The target is L-fuculose phosphate aldolase from Gammaproteobacteria.

Target sequence: MERNKLARQIIDTCLEMTRLGLNQGTAGNVSVRYQDGMLITPTGIPYEKLTESHIVFIDGNGKHEEGKLPSSEWRFHMAAYQSRPDANAVVHIMPFIARQFPFLTDRSPLFTT

Starting binder sequence: MTKKEMVEYLKKNGSIIVAVTKEGKVYIDPVSEDIDYEKPAKILRLLVKLISGDEDEEELVKKALKSLIEEIIEYLKNN

Predicted starting complex, target first:
Amino acid sequence: MERNKLARQIIDTCLEMTRLGLNQGTAGNVSVRYQDGMLITPTGIPYEKLTESHIVFIDGNGKHEEGKLPSSEWRFHMAAYQSRPDANAVVHIMPFIARQFPFLTDRSPLFTT
Amino acid sequence: MTKKEMVEYLKKNGSIIVAVTKEGKVYIDPVSEDIDYEKPAKILRLLVKLISGDEDEEELVKKALKSLIEEIIEYLKNN
Repeated sequence: MERNKLARQIIDTCLEMTRLGLNQGTAGNVSVRYQDGMLITPTGIPYEKLTESHIVFIDGNGKHEEGKLPSSEWRFHMAAYQSRPDANAVVHIMPFIARQFPFLTDRSPLFTT
Repeated sequence: MTKKEMVEYLKKNGSIIVAVTKEGKVYIDPVSEDIDYEKPAKILRLLVKLISGDEDEEELVKKALKSLIEEIIEYLKNN
């Protein structure tokens, strides 16, 4: 129950990140600390198709559940948790304008002159 | 992969890692003047909600936003 609740909360966070324009497709990934490791978003599954069973557990040794593929960037999350034992949630996002900012900025000084 | 290599990878790809504690402490890497901090600030509300459940999340959001500002100020002092 607690794991499935956390997994649903991860999914809801991802959907809201997409709604707010904070990510492009499946580029962002989210994790929460769980047991001796973390629960993290999977690779290659659109957020709108995620179910709780798609969320991947990775233990403190970096072993993930058989038959499940975590985000290809899971090591950045694990490094954050190992570096900061008090951290409870981690997100990896691409906040730079050069990626796609049609609603955040209408300026491109290098390309409009 | 070393910590330095991870930071360089993040900078090269235009990405950041944001971590939050249950006490509202925020860790962010990398910190730079090229980041649109409105996005990390919006994400902090989502992360706080993720870890707090239904408890006093507005106080925790306020602490987390303060913590984020402190990280940026610390960067500016050293760069």

All structures and binding effects described here come from prediction, not measurement.

With K39->E + L47->H, predicted affinity falls sharply. In the binder's second helix, K39 lies against target L22 and P95, and L47 against target V91. Neither replacement keeps a stable contact, and the binder moves. Polar histidine may suit the valine surface poorly, though either substitution could be responsible. Both are discarded.

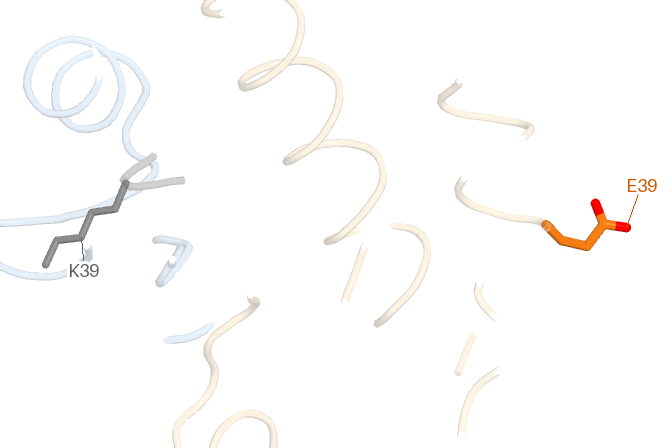
K39->E, with the old binder overlaid on the new pose and no target residue near enough to draw; close-ups show old side chains in gray, new ones in orange and target residues in blue. In every panel, a dashed line is a polar contact in that particular model; the text goes by what most predictions agree on, which may be fewer bonds.

V20->L + Y27->Q + D36->V + L50->I is predicted to bind far worse. L20, in the binder's first strand, keeps the backbone hydrogen bonds to target N88 and A89, but Q27, in the second strand, loses the tyrosine's hydrogen bond to target D86. Helical I50 trades target Q9 and I10 for T13, and loop position 36 loses its faint contact. The binder settles differently, with no single cause identifiable, and the parent sequence stays.

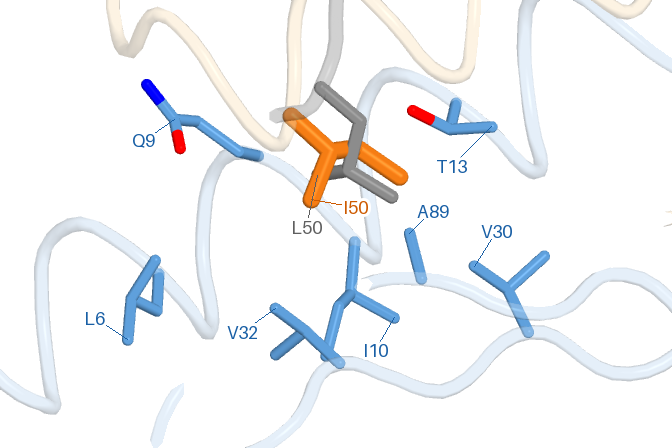
L50->I among target L6, Q9, I10, T13, V30, V32 and A89.

M6->W + K22->M + Y27->E + D36->E also ranks far lower and is dropped. W6 in the first helix still meets target F76 and A79, and M22 still holds target N88, while E36 has no lasting partner. E27 forms a salt bridge with target R84 but gives up target D86. The binder shifts and its first helix loses several contacts, possibly because tryptophan is too bulky there.

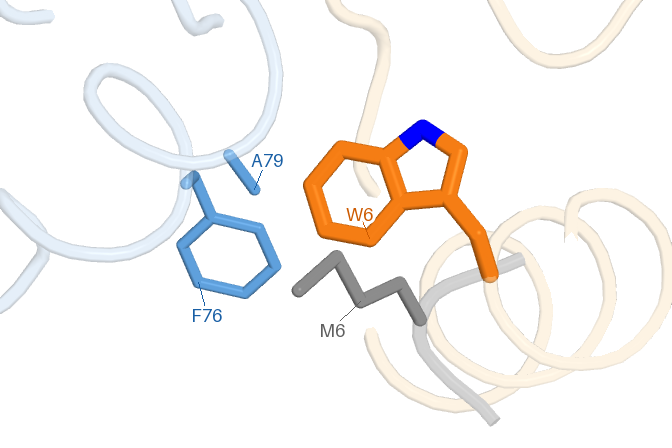
M6->W beside target F76 and A79, with the old binder overlaid on the new pose.

Predicted affinity rises with V20->I + I43->L + L46->H + I51->V. I20 keeps its backbone bonds and adds packing against target A89; its branched side chain is also well suited to a strand. In the second helix, L43 turns from target V91 and I93 toward E16, M17 and L20, retaining L22. H46 lies along target D12, T13 and E16, a polar patch that plausibly suits histidine, while V51 preserves the contacts with target N88 and A89. The gain belongs to the group, which becomes the parent sequence.

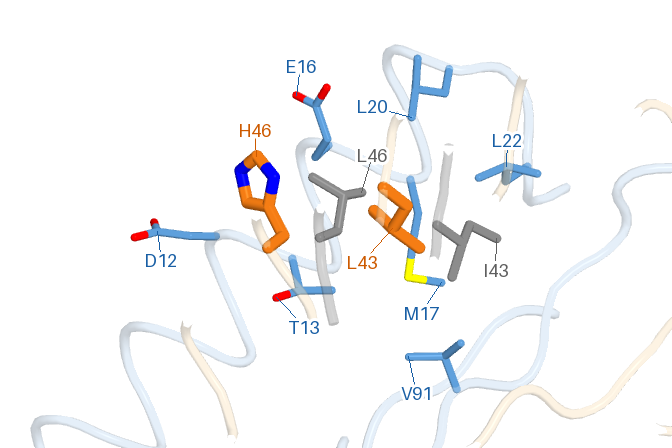
I43->L and L46->H with target D12, T13, E16, M17, L20, L22 and V91.

For D34->M + K39->I + V51->N + D54->E, predicted affinity is much lower. Loop residue M34 touches target F101, but the backbone bond to target I97 disappears, as does the one between binder D36 and target P95. E54 loses the aspartate's salt bridge with target K5. I39 still meets target L22, and N51 adds a hydrogen bond to target N88. The loosened loop may outweigh these additions, and none of the substitutions is kept.

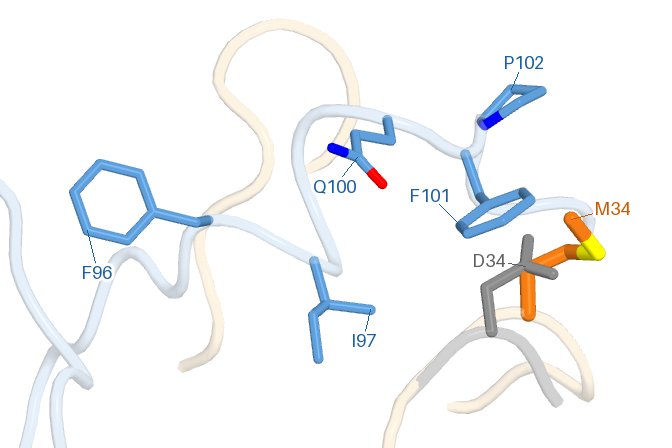
D34->M near target F96, I97, Q100, F101 and P102.

K11->F + I17->L + A19->E + H46->F leaves predicted affinity about level. F11 reaches target F96 from the first helix, and E19 forms a salt bridge with target R84 from the first strand. L17 and F46 keep their predecessors' partners. Meanwhile, binder Y9 and Y27 lose their hydrogen bonds to target E73 and D86, so gains and losses may cancel. The parent sequence is retained.

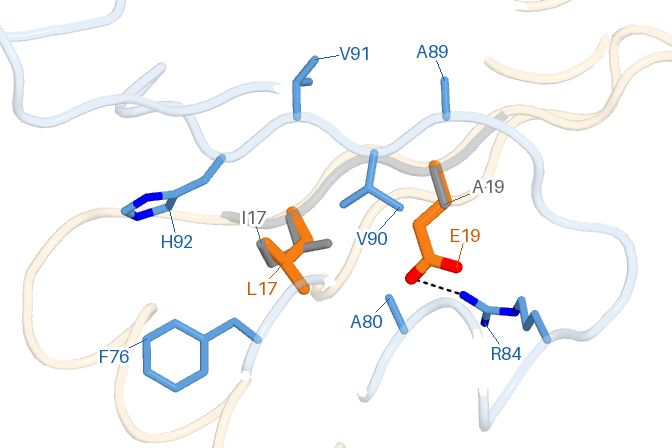
I17->L and A19->E with target F76, A80, R84, A89, V90, V91 and H92.

The single substitution Y9->E is predicted to be helpful and is carried forward. This first-helix position still rests against target F76 but no longer hydrogen-bonds to target E73, and a few contacts elsewhere fade too. The contacts do not explain the gain, although they suggest that the tyrosine's bond is dispensable.

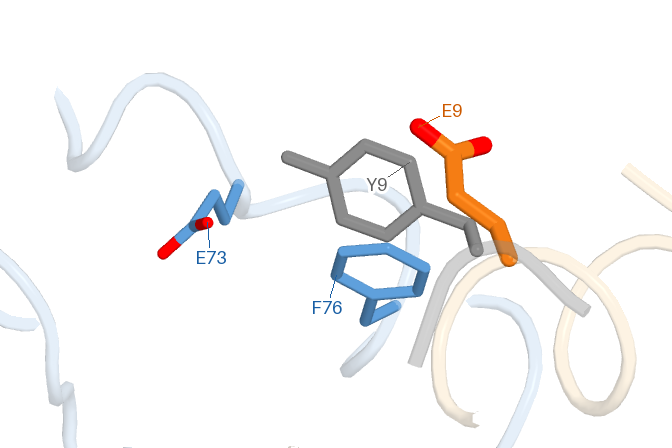
Y9->E beside target E73 and F76.

I17->A lowers predicted affinity. From the first strand, isoleucine spans target F76, V90 and H92, whereas alanine reaches only F76, and binder M1 and E9 come away from that ring. Since leucine appeared here in a design that held level, the site seems to need hydrophobic bulk more than one exact shape. I17 stays.

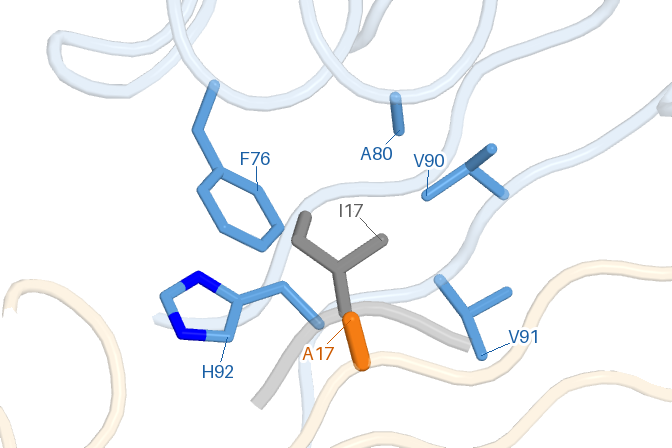
I17->A with target F76, A80, V90, V91 and H92.

The pair M6->L + A19->F is predicted to bind worse and is set aside. L6 meets target F76, A79 and A80, just as methionine does. F19 replaces a marginal alanine contact with packing against target A80, R84 and A87, while binder Y27 loses its packing against target D86. The new ring may crowd the tyrosine, but the two substitutions cannot be separated.

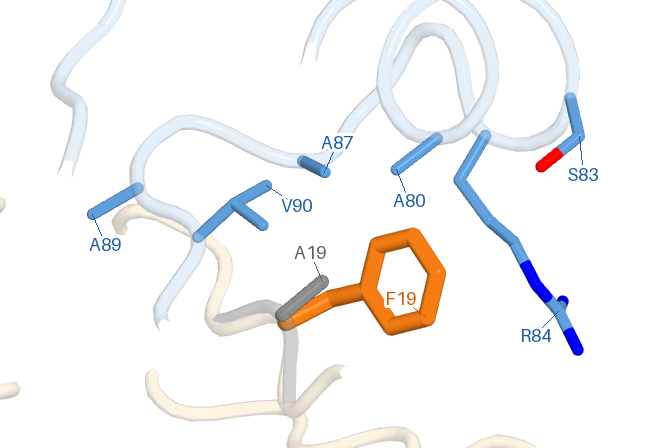
A19->F among target A80, S83, R84, A87, A89 and V90.

Predicted affinity drops steeply with I20->K + Y27->H. The backbone at position 20 now pairs with target D86 instead of N88 and A89, and binder I16 switches from target I93 to V91, so the whole strand has slipped along its partner. H27 keeps neither of the tyrosine's partners, target R84 and D86. The parent sequence is unchanged.

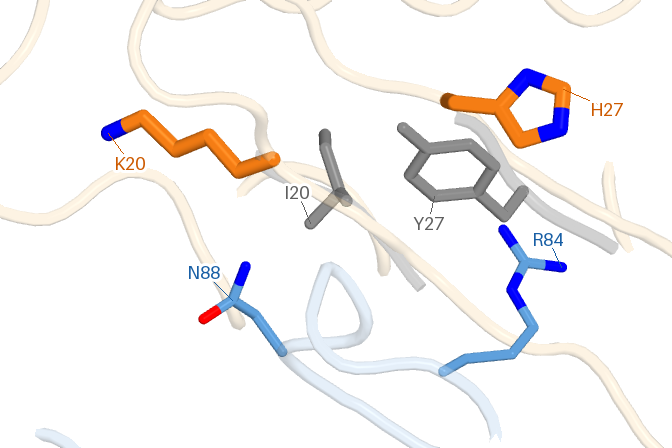
I20->K and Y27->H near target R84 and N88, with the old binder overlaid on the new pose.

E33->L + G53->D is predicted to be harmless but no help, and is not adopted. Both sit in binder loops at the edge of the interface. L33 loses a glancing contact with target I97, and D53 only grazes target M1, as glycine does. Such loose contacts probably contribute little.

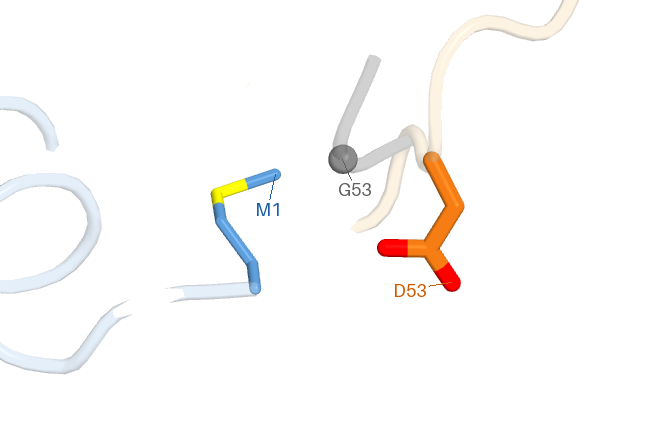
G53->D near target M1.

G14->N + P40->I ranks higher and becomes the parent sequence. Neither position gains much directly: loop residue N14 still only brushes target M94 and F96, and helical I40 only brushes target I93. Elsewhere, binder I16 gains target F96, binder D29 forms a salt bridge with target R84, and binder K39 hydrogen-bonds to the backbone of target L20, although binder M6 leaves target F76. The benefit is probably indirect, perhaps from replacing flexible glycine and rigid proline near the contact surface.

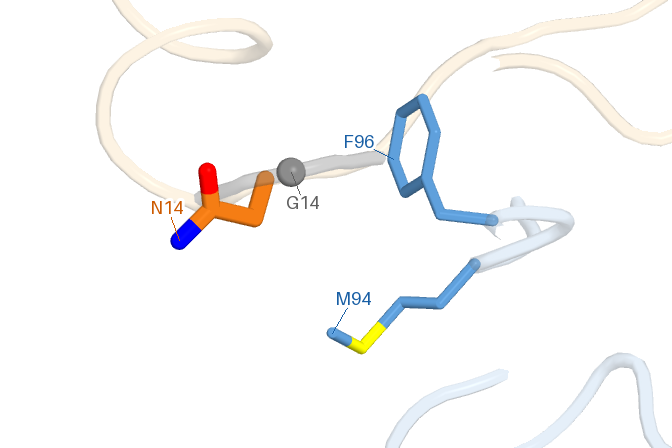
G14->N near target M94 and F96.

On its own, L47->R is predicted to be very harmful. Leucine covers target V91, while arginine finds no stable partner; the binder moves, and its I16 loses packing against target I93 and P95. Together with the earlier histidine design, this suggests that the site needs a nonpolar side chain. L47 is retained.

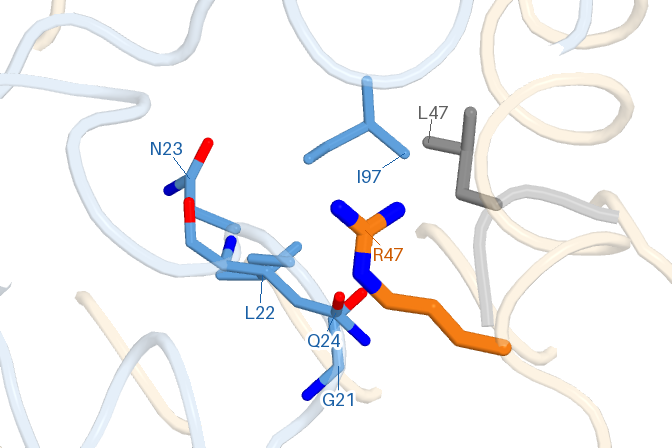
L47->R with target G21, L22, N23, Q24 and I97, and the old binder overlaid on the new pose.

With L10->V + I20->K, predicted affinity is far lower. The shorter V10 in the first helix no longer reaches target F76, and K20 loses the pairing with target A89. The strand slips again, putting binder I16 opposite target V91 and binder V18 opposite target N88. Both K20 designs show this slip, which implicates the lysine, though it is never tested alone. Neither substitution is kept.

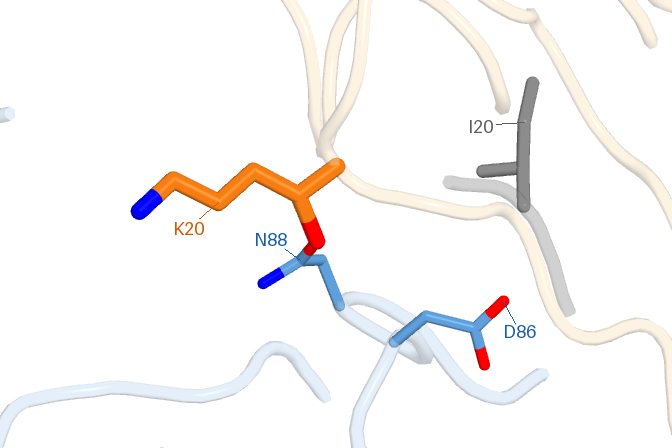
I20->K near target D86 and N88, with the old binder overlaid on the new pose.

D29->Q ranks lower. The second-strand aspartate forms a salt bridge with target R84, whereas neutral glutamine hydrogen-bonds to target S108 and lies against L110 and F111. These new contacts apparently do not make up for the charge pair and for what binder M1 and K3 lose, so D29 stays.

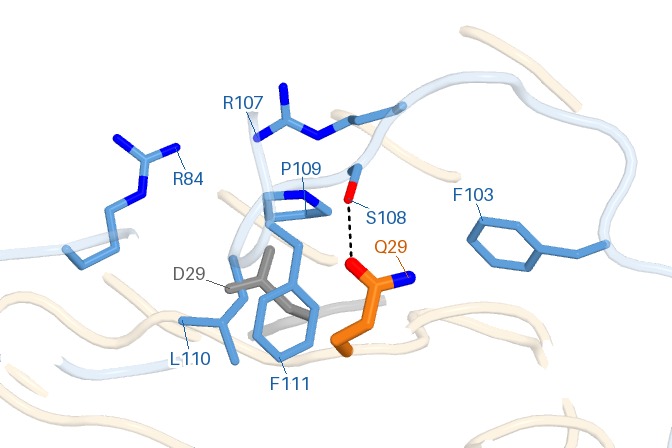
D29->Q with target R84, F103 and R107 through F111.

K3->I + I16->E + D29->S + S32->N is predicted to bind worse and is discarded. I3 keeps the first helix's contact with target S83 and removes a positive charge near target R84, but S29 loses the salt bridge to that arginine. E16 retains its backbone bond to target I93 yet leaves P95 and F96, a nonpolar surface likely ill suited to a carboxylate. Loop residue N32 loses a faint contact with target F96. Any of these losses could contribute.

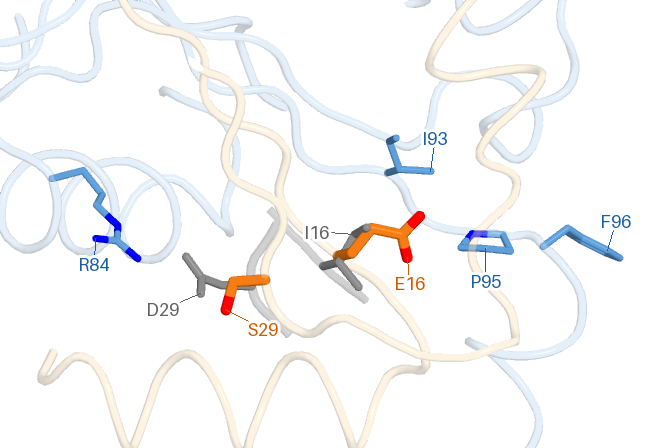
I16->E and D29->S with target R84, I93, P95 and F96.

The best design carries Y9->E + G14->N + V20->I + P40->I + I43->L + L46->H + I51->V. It is predicted to bind far better than the start, with a confidently modelled interface.

Final binder sequence: MTKKEMVEELKKNNSIIVAITKEGKVYIDPVSEDIDYEKIAKLLRHLVKLVSGDEDEEELVKKALKSLIEEIIEYLKNN

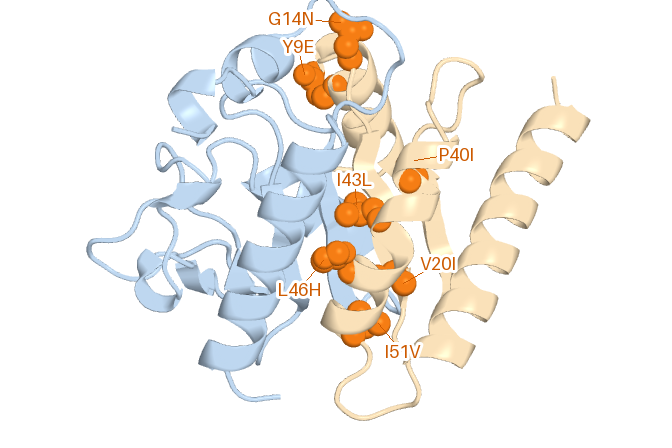
The final complex, with the target in pale blue, the binder in pale orange and side chains that differ from the start as orange spheres.

The predictions favor a binder strand whose positions 16, 18 and 20 pair with the backbone of target I93, V91 and N88–A89. Hydrophobic side chains suit this strand, including a sizeable one at 17 to span target F76, V90 and H92. In the second helix, they favor leucine at 47 over target V91, with leucine at 43 and histidine at 46 accompanying a gain along target D12 to L20. Near target R84 and D86, they favor aspartate at 29 and probably tyrosine at 27, since every design replacing it ranks far lower, albeit with other substitutions. Glutamate is preferred to tyrosine at 9. The predictions argue against arginine at 47, alanine at 17 and loss of the charge at 29, and less certainly against lysine at 20 or glutamate at 16.